Student: The target is a lysozyme inhibitor LprI family protein from Flavobacterium, and the site is a patch of helices with a connecting loop. The binder is a nanobody.

Target sequence: MKKCSYGYLHKSDSLLNVVYNKVKLKLNSTQKAKLKKEQLAWLKKRDAYFDKVIKSTLNGEEGLIGDDLRMVIADKEADFVFDRVEELIRRL

Starting nanobody: EVQLVESGGGLVQAGGSLGLSCSASGLTSDVLVLGWYRQAPGKQREFVARIDDDGETGYADTVKGRFTISRDNAKNTVYLQMNSLKPEDTAVYYCSSFDRGLNFYWGQGTLVTVSS

Predicted starting complex, target first:
Amino acid sequence: MKKCSYGYLHKSDSLLNVVYNKVKLKLNSTQKAKLKKEQLAWLKKRDAYFDKVIKSTLNGEEGLIGDDLRMVIADKEADFVFDRVEELIRRL
Amino acid sequence: EVQLVESGGGLVQAGGSLGLSCSASGLTSDVLVLGWYRQAPGKQREFVARIDDDGETGYADTVKGRFTISRDNAKNTVYLQMNSLKPEDTAVYYCSSFDRGLNFYWGQGTLVTVSS
Repeated sequence: MKKCSYGYLHKSDSLLNVVYNKVKLKLNSTQKAKLKKEQLAWLKKRDAYFDKVIKSTLNGEEGLIGDDLRMVIADKEADFVFDRVEELIRRL
Repeated sequence: EVQLVESGGGLVQAGGSLGLSCSASGLTSDVLVLGWYRQAPGKQREFVARIDDDGETGYADTVKGRFTISRDNAKNTVYLQMNSLKPEDTAVYYCSSFDRGLNFYWGQGTLVTVSS
């Protein structure tokens, strides 16, 4: 169902925010500043990856258009965000 | 309110050339890829060519070496130069755009007929 891929991406963003804030609560001021710098760097990586996923998925294919194409891209984007969530969870 | 308007279609003899253009309005800086697709009668719409915001291009194998995509950012216009045309290139050609928000837009299409 097309909504699953968009819902998956939305859930990844929500969980990232929750986990990031939980990690931040365990930190002193210096550690919070380091985490913020790390997260800003990761957001740049995310944006670059998202552009790359769009471009490479359009290169790959096979007449995917419309909702099917968007769902494939959104799923890959969500996986990238969940990888960061898992990394942050290991810091709890 | 992205609007894509194709022009330049028409009747051309096999072996001939034809240039298509696509006037784009309402595009934002979030537009990542512009391109061309085509649909022959009774067939599915298929990829022809694309150009991204870095100027990198891609082509379907069936048109490589014969077709050239380009863009003029100042005019918000995308072009498709079609050379060595074959009857199998006969189709309605659609301009397209894809943005970072995952929105896909199409024009109304322009008919290209290649006669033998």

How do they meet?

Tutor: Every structure and outcome here comes from computation, with nothing measured. Numbering is sequential along each chain, without an antibody scheme. The binder's Leu32, Val33, Phe98 and Leu102 cover a hydrophobic patch that includes target Ile54, Leu58, Leu69 and Ile73. Beside it, three CDR2 aspartates pair with target Lys55. We compare each variant with the template, the best design so far.

Student: Would the Arg100→Tyr variant outcompete the starting design for the target?

Tutor: No, it is predicted to lose. Arg100 in CDR3 lies against target Asp51 and forms a salt bridge with it. With tyrosine, no reliable binding arrangement emerges, plausibly because a neutral ring cannot replace that charge pairing.

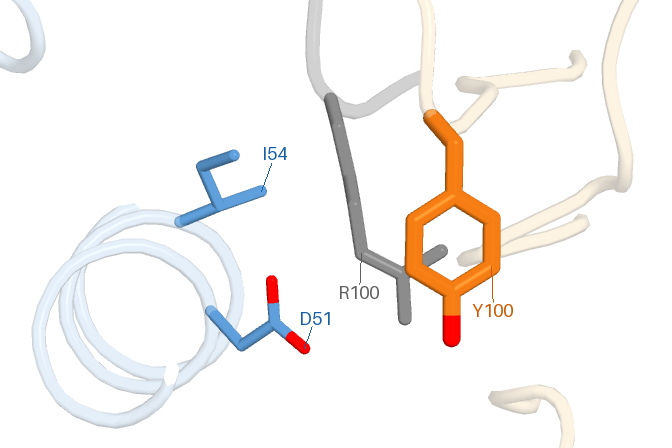
Arg100→Tyr is laid onto the earlier pose near target Asp51 and Ile54, with the old side chain gray, the new one orange and target residues blue. In every panel, a dashed line is a polar contact in that particular model; only those that persist from model to model count as bonds in the text.

Student: Does Val33→Ile + Phe98→Gln bind more poorly than the template, as my colleague thinks, or not?

Tutor: The prediction agrees with your colleague. Val33 in CDR1 touches target Leu58, while Phe98 in CDR3 nestles among target Ile54, Leu58, Leu69 and Ile73. The variant cannot be placed with confidence. Polar glutamine seems ill suited to that greasy patch, but neither substitution is tested alone.

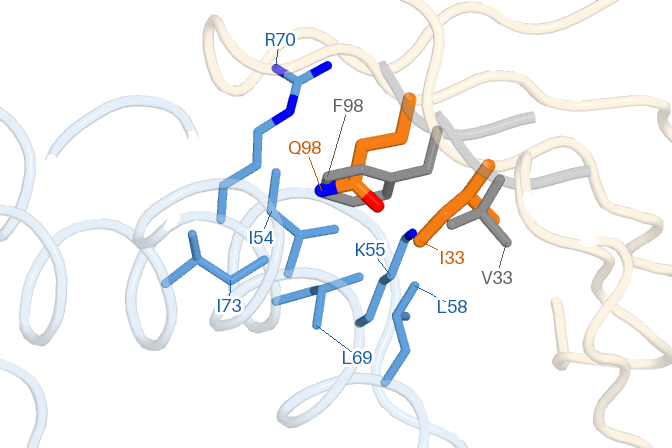
Val33→Ile + Phe98→Gln is shown with target Ile54, Leu58, Leu69 and Ile73.

Student: How would you tag Gly58→Asn: better, worse or tie?

Tutor: Better, by prediction. The CDR2 glycine has no steady target contact, whereas asparagine hydrogen bonds to target Asn59. Adding an amide within reach of another amide probably explains the gain, although framework Trp106 loses its contact with target Ile65. This variant becomes the template.

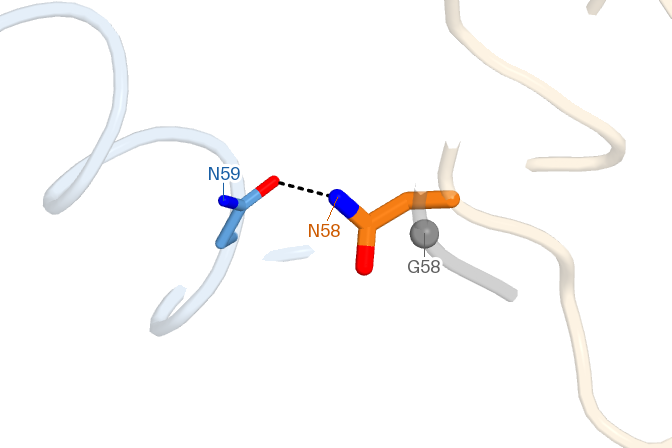
Gly58→Asn is shown beside target Asn59.

Student: What happens to affinity when Asp52→Gln is introduced?

Tutor: Predicted affinity falls sharply. Asp52 in CDR2 rests against target Lys55 and forms a salt bridge with it, and the variant has no dependable pose. Glutamine is both longer and uncharged, but the contacts cannot tell us whether either difference causes the fall.

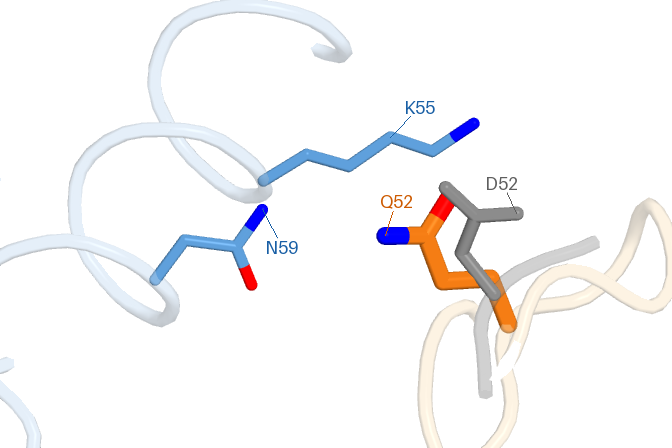
Asp52→Gln is shown with target Lys55 and Asn59.

Student: Would Leu32→Phe outcompete the template?

Tutor: Yes, it is expected to. Both side chains at this CDR1 position meet target Asp51, Ile54 and Lys55, so the larger ring may simply cover the same surface more fully. Elsewhere, framework Tyr37 picks up contact with target Ile65, and binder Asn58 loses its hydrogen bond to target Asn59. Phe32 joins Asn58 in the template.

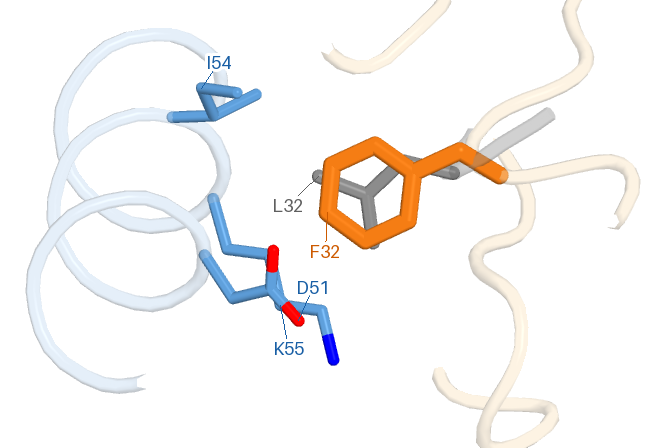
Leu32→Phe is shown against target Asp51, Ile54 and Lys55.

Student: My colleague thinks Glu56→Asp binds more poorly than the template. What is your opinion?

Tutor: Modelled binding is comparable. Neither acid makes a lasting target contact from this CDR2 position, so shortening the side chain apparently changes little. The template keeps Glu56.

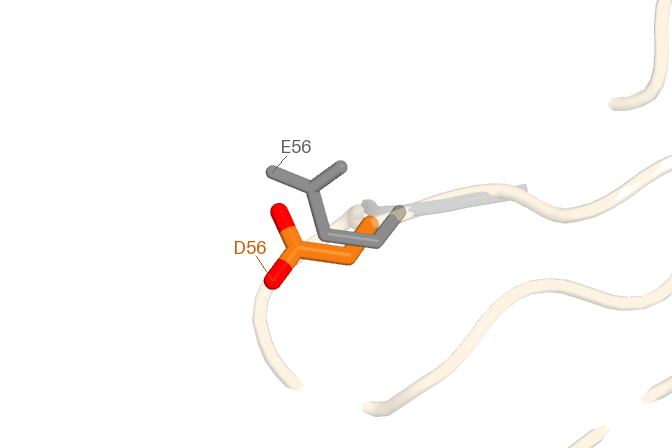
Glu56→Asp is shown with no target residue near enough to draw.

Student: Better, worse or tie for Asp99→Ser + Phe104→Glu?

Tutor: Better, as computed. Both are in CDR3. Asp99 has no steady contact, and serine only grazes target Ile54. Phe104 lies against target Ile65, Gly66 and Leu69, whereas glutamate hydrogen bonds to the backbone of target Gly66 and forms a salt bridge with target Arg70. Binder Asn58 also regains its hydrogen bond. The new polar contacts are an attractive explanation, though Ser99 may contribute too. Both substitutions enter the template.

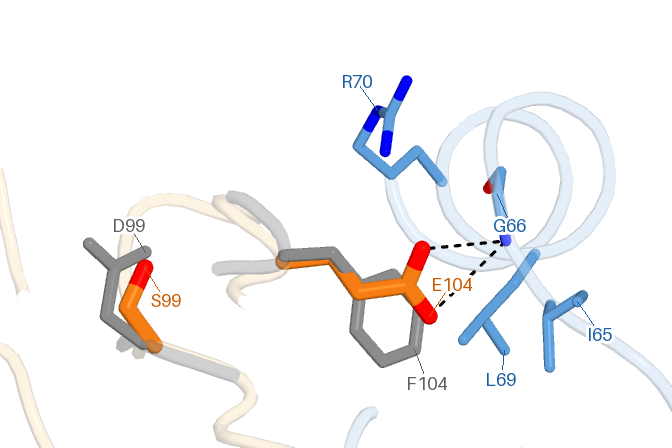
Asp99→Ser + Phe104→Glu is shown with target Ile65, Gly66, Leu69 and Arg70.

Student: What does Asp52→Tyr do to affinity?

Tutor: Predicted affinity holds steady. Tyrosine gives up the salt bridge to target Lys55 but still leans on it, and adds packing and a hydrogen bond with target Asn59. Binder Asp53 loses both its own bridge to that lysine and its like-charge approach to target Asp51, and binder Phe98 loses touch with target Leu58. Binder Glu56 now pairs with the lysine, perhaps compensating. So this template does not need a charge at position 52, although Asp52 stays.

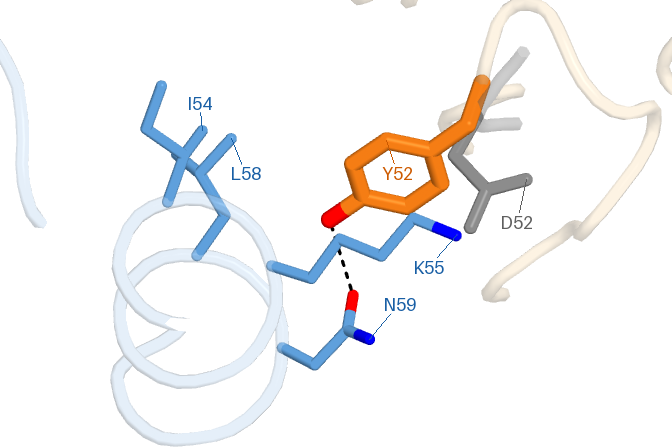
Asp52→Tyr is shown with target Ile54, Lys55, Leu58 and Asn59.

Student: Would Glu56→Asp outcompete the template now that it carries Ser99 and Glu104?

Tutor: Plausibly not; they look evenly matched in the prediction. Again, neither side chain holds a steady contact with the target, and Glu56 remains.

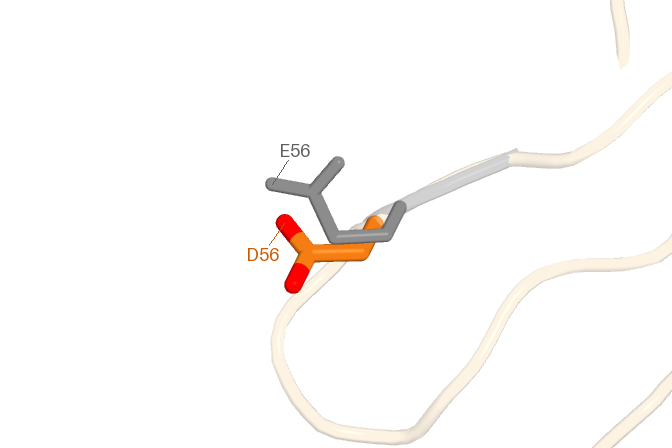
Glu56→Asp is shown in the later template, with no target residue close enough to include.

Student: Is my colleague's guess that Asp30→Ser binds more poorly borne out, or not?

Tutor: It is, as binding is predicted to weaken. Neither residue at this CDR1 position steadily touches the target. Binder Phe98 loses its contact with target Leu58, which suggests an indirect effect, but the contacts do not reveal a cause.

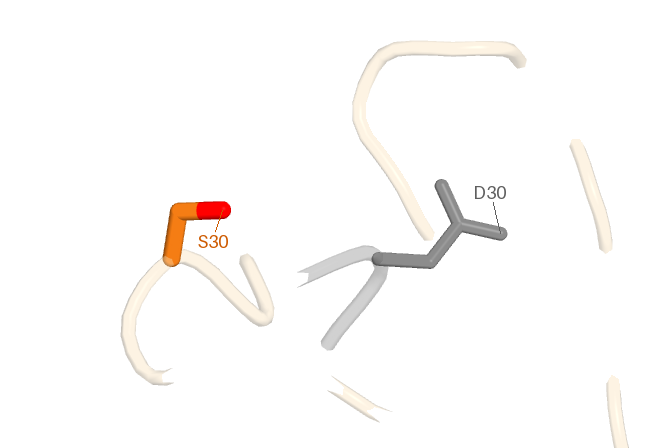
Asp30→Ser is shown with the old binder laid onto the new pose and no target residue near enough to draw.

Student: Which tag fits Arg50→Glu + Tyr59→Glu: better, worse or tie?

Tutor: Worse, by a wide predicted margin. In CDR2, Arg50 lies against target Leu58 and hydrogen bonds to its backbone, while Tyr59 just brushes target Glu62. The variant finds no convincing pose. Glutamate cannot donate arginine's hydrogen bond, and extra negative charge near target Glu62 may be repelled, but we cannot divide the blame between the substitutions.

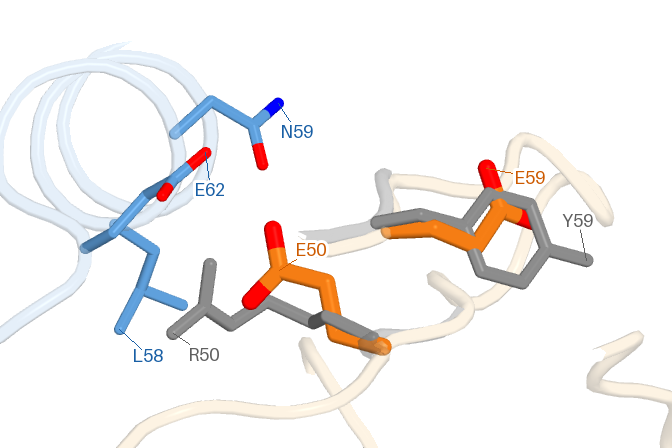
Arg50→Glu + Tyr59→Glu is laid onto the earlier pose beside target Leu58, Asn59 and Glu62.

Student: What happens to affinity with Val33→Phe + Phe98→Tyr?

Tutor: Computed affinity falls steeply. In the template, Val33 touches target Leu58, and Phe98 contacts target Ile54, Leu58, Leu69, Arg70 and Ile73. The variant yields no trustworthy complex. A ring at binder position 33 may crowd the patch, and tyrosine's hydroxyl may be buried without a partner; either or both could matter.

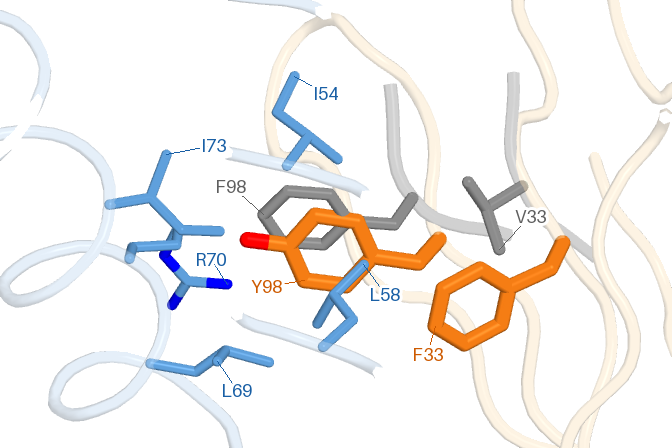
Val33→Phe + Phe98→Tyr is shown with target Ile54, Leu58, Leu69, Arg70 and Ile73.

Student: Would Phe32→Tyr + Leu102→Val outcompete the template?

Tutor: No, it is predicted to lose heavily. Phe32 covers target Asp51, Ile54 and Lys55. Leu102 in CDR3 reaches target Tyr6, Ile54, Arg70, Ile73, Ala74 and Glu77, and its backbone hydrogen bonds to that tyrosine. The variant's placement is too uncertain to give contacts. Shorter valine may fail to span this surface, though the hydroxyl added at binder position 32 could also be costly.

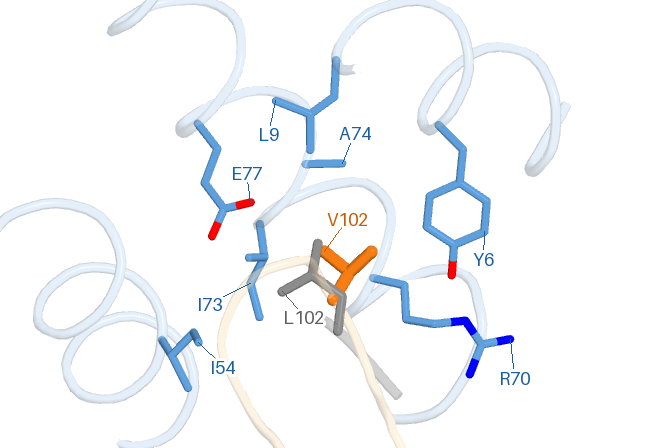
Leu102→Val is shown with target Tyr6, Ile54, Arg70, Ile73, Ala74 and Glu77.

Student: My colleague expects Val33→Trp to bind more poorly. Do you agree or disagree?

Tutor: I agree, since modelled binding is far weaker. Tryptophan touches target Leu58 as valine does, but binder Asp52 loses its packing against target Lys55, and binder Asp53 loses its salt bridge there while Glu56 gains one. Similar salt bridge changes are tolerated with Asp52→Tyr, so I suspect the bulky ring itself disturbs the fit.

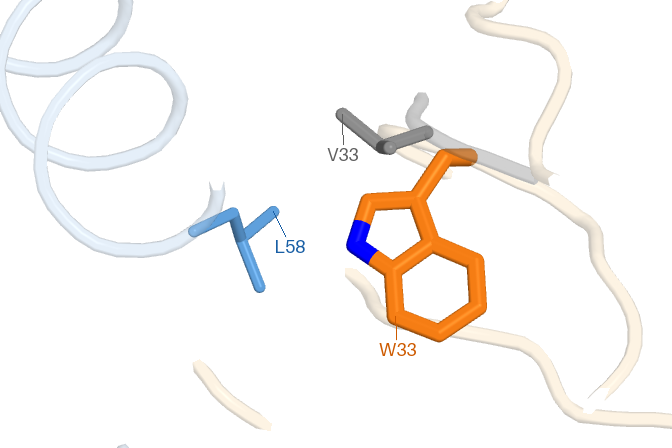
Val33→Trp is shown beside target Leu58.

Student: Is Phe98→Leu + Arg100→Lys better, worse or a tie?

Tutor: Far worse, according to the prediction. Leucine only skims target Ile54, Leu58 and Leu69, where phenylalanine packs broadly. Lysine keeps arginine's salt bridge to target Asp51, while binder Asn58 loses its packing against target Asn59. Poorer filling of the hydrophobic patch seems the likelier cause, although the pair does not isolate it.

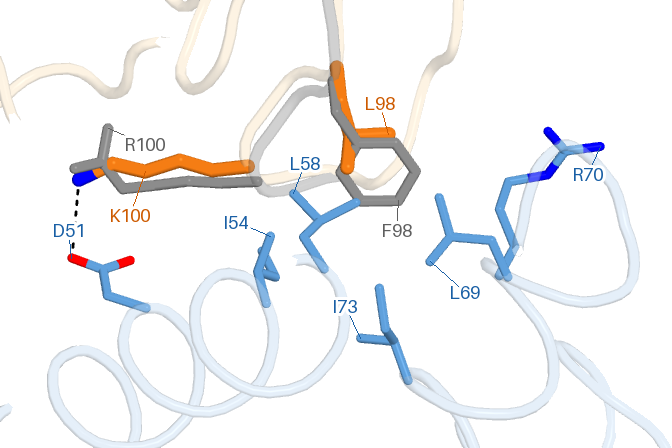
Phe98→Leu + Arg100→Lys is shown with target Asp51, Ile54, Leu58, Leu69, Arg70 and Ile73.

Student: How does affinity respond to Asp52→Ser?

Tutor: It is predicted to hold steady, so the template is unchanged. Serine still touches target Lys55, without the salt bridge. As with tyrosine, binder Glu56 pairs with that lysine, while binder Asp53 loses its bridge and its closeness to target Asp51. Binder Asn58 also loses its hydrogen bond. With both a small and a large neutral residue tolerated, neither charge nor size alone explains the glutamine result, which comes from an earlier template.

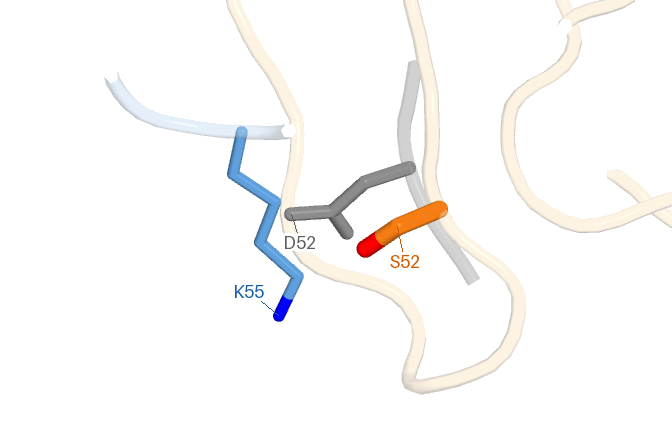
Asp52→Ser is shown beside target Lys55.

Student: Which design comes out best overall?

Tutor: The one carrying Leu32→Phe + Gly58→Asn + Asp99→Ser + Phe104→Glu. It is predicted to bind far better than the start, with moderate confidence in its modelled interface.

Final nanobody: EVQLVESGGGLVQAGGSLGLSCSASGLTSDVFVLGWYRQAPGKQREFVARIDDDGETNYADTVKGRFTISRDNAKNTVYLQMNSLKPEDTAVYYCSSFSRGLNEYWGQGTLVTVSS

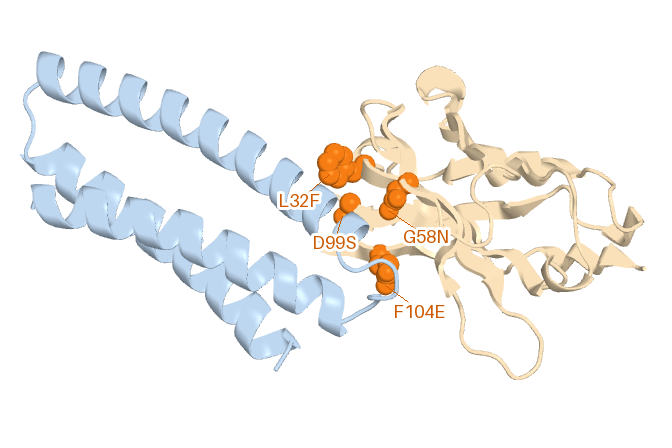
The whole final complex is shown with the target pale blue, the binder pale orange and the side chains that differ from the start as orange spheres.

Student: What does this target want from a binder?

Tutor: The predictions favor a closely fitted hydrophobic centre: binder Phe32 over target Ile54 and its neighbours, small Val33 against target Leu58, and Phe98 and Leu102 spanning target Ile54 and Ile73. Around it, they favor complementary polar groups. Binder Arg100 meets target Asp51, binder Arg50 bonds to the backbone of target Leu58, and binder Asn58 pairs with target Asn59. Binder Glu104, introduced with Ser99, reaches target Gly66 and Arg70. CDR2 acids surround target Lys55, though which ones pair with it can vary.

They disfavor tryptophan at binder position 33, glutamine at 52, tyrosine at 100 and serine at 30, even though that last position makes no steady contact. Every variant replacing binder Arg50, Phe98 or Leu102 also fares worse, so those are best kept, remembering that each is changed only alongside another substitution.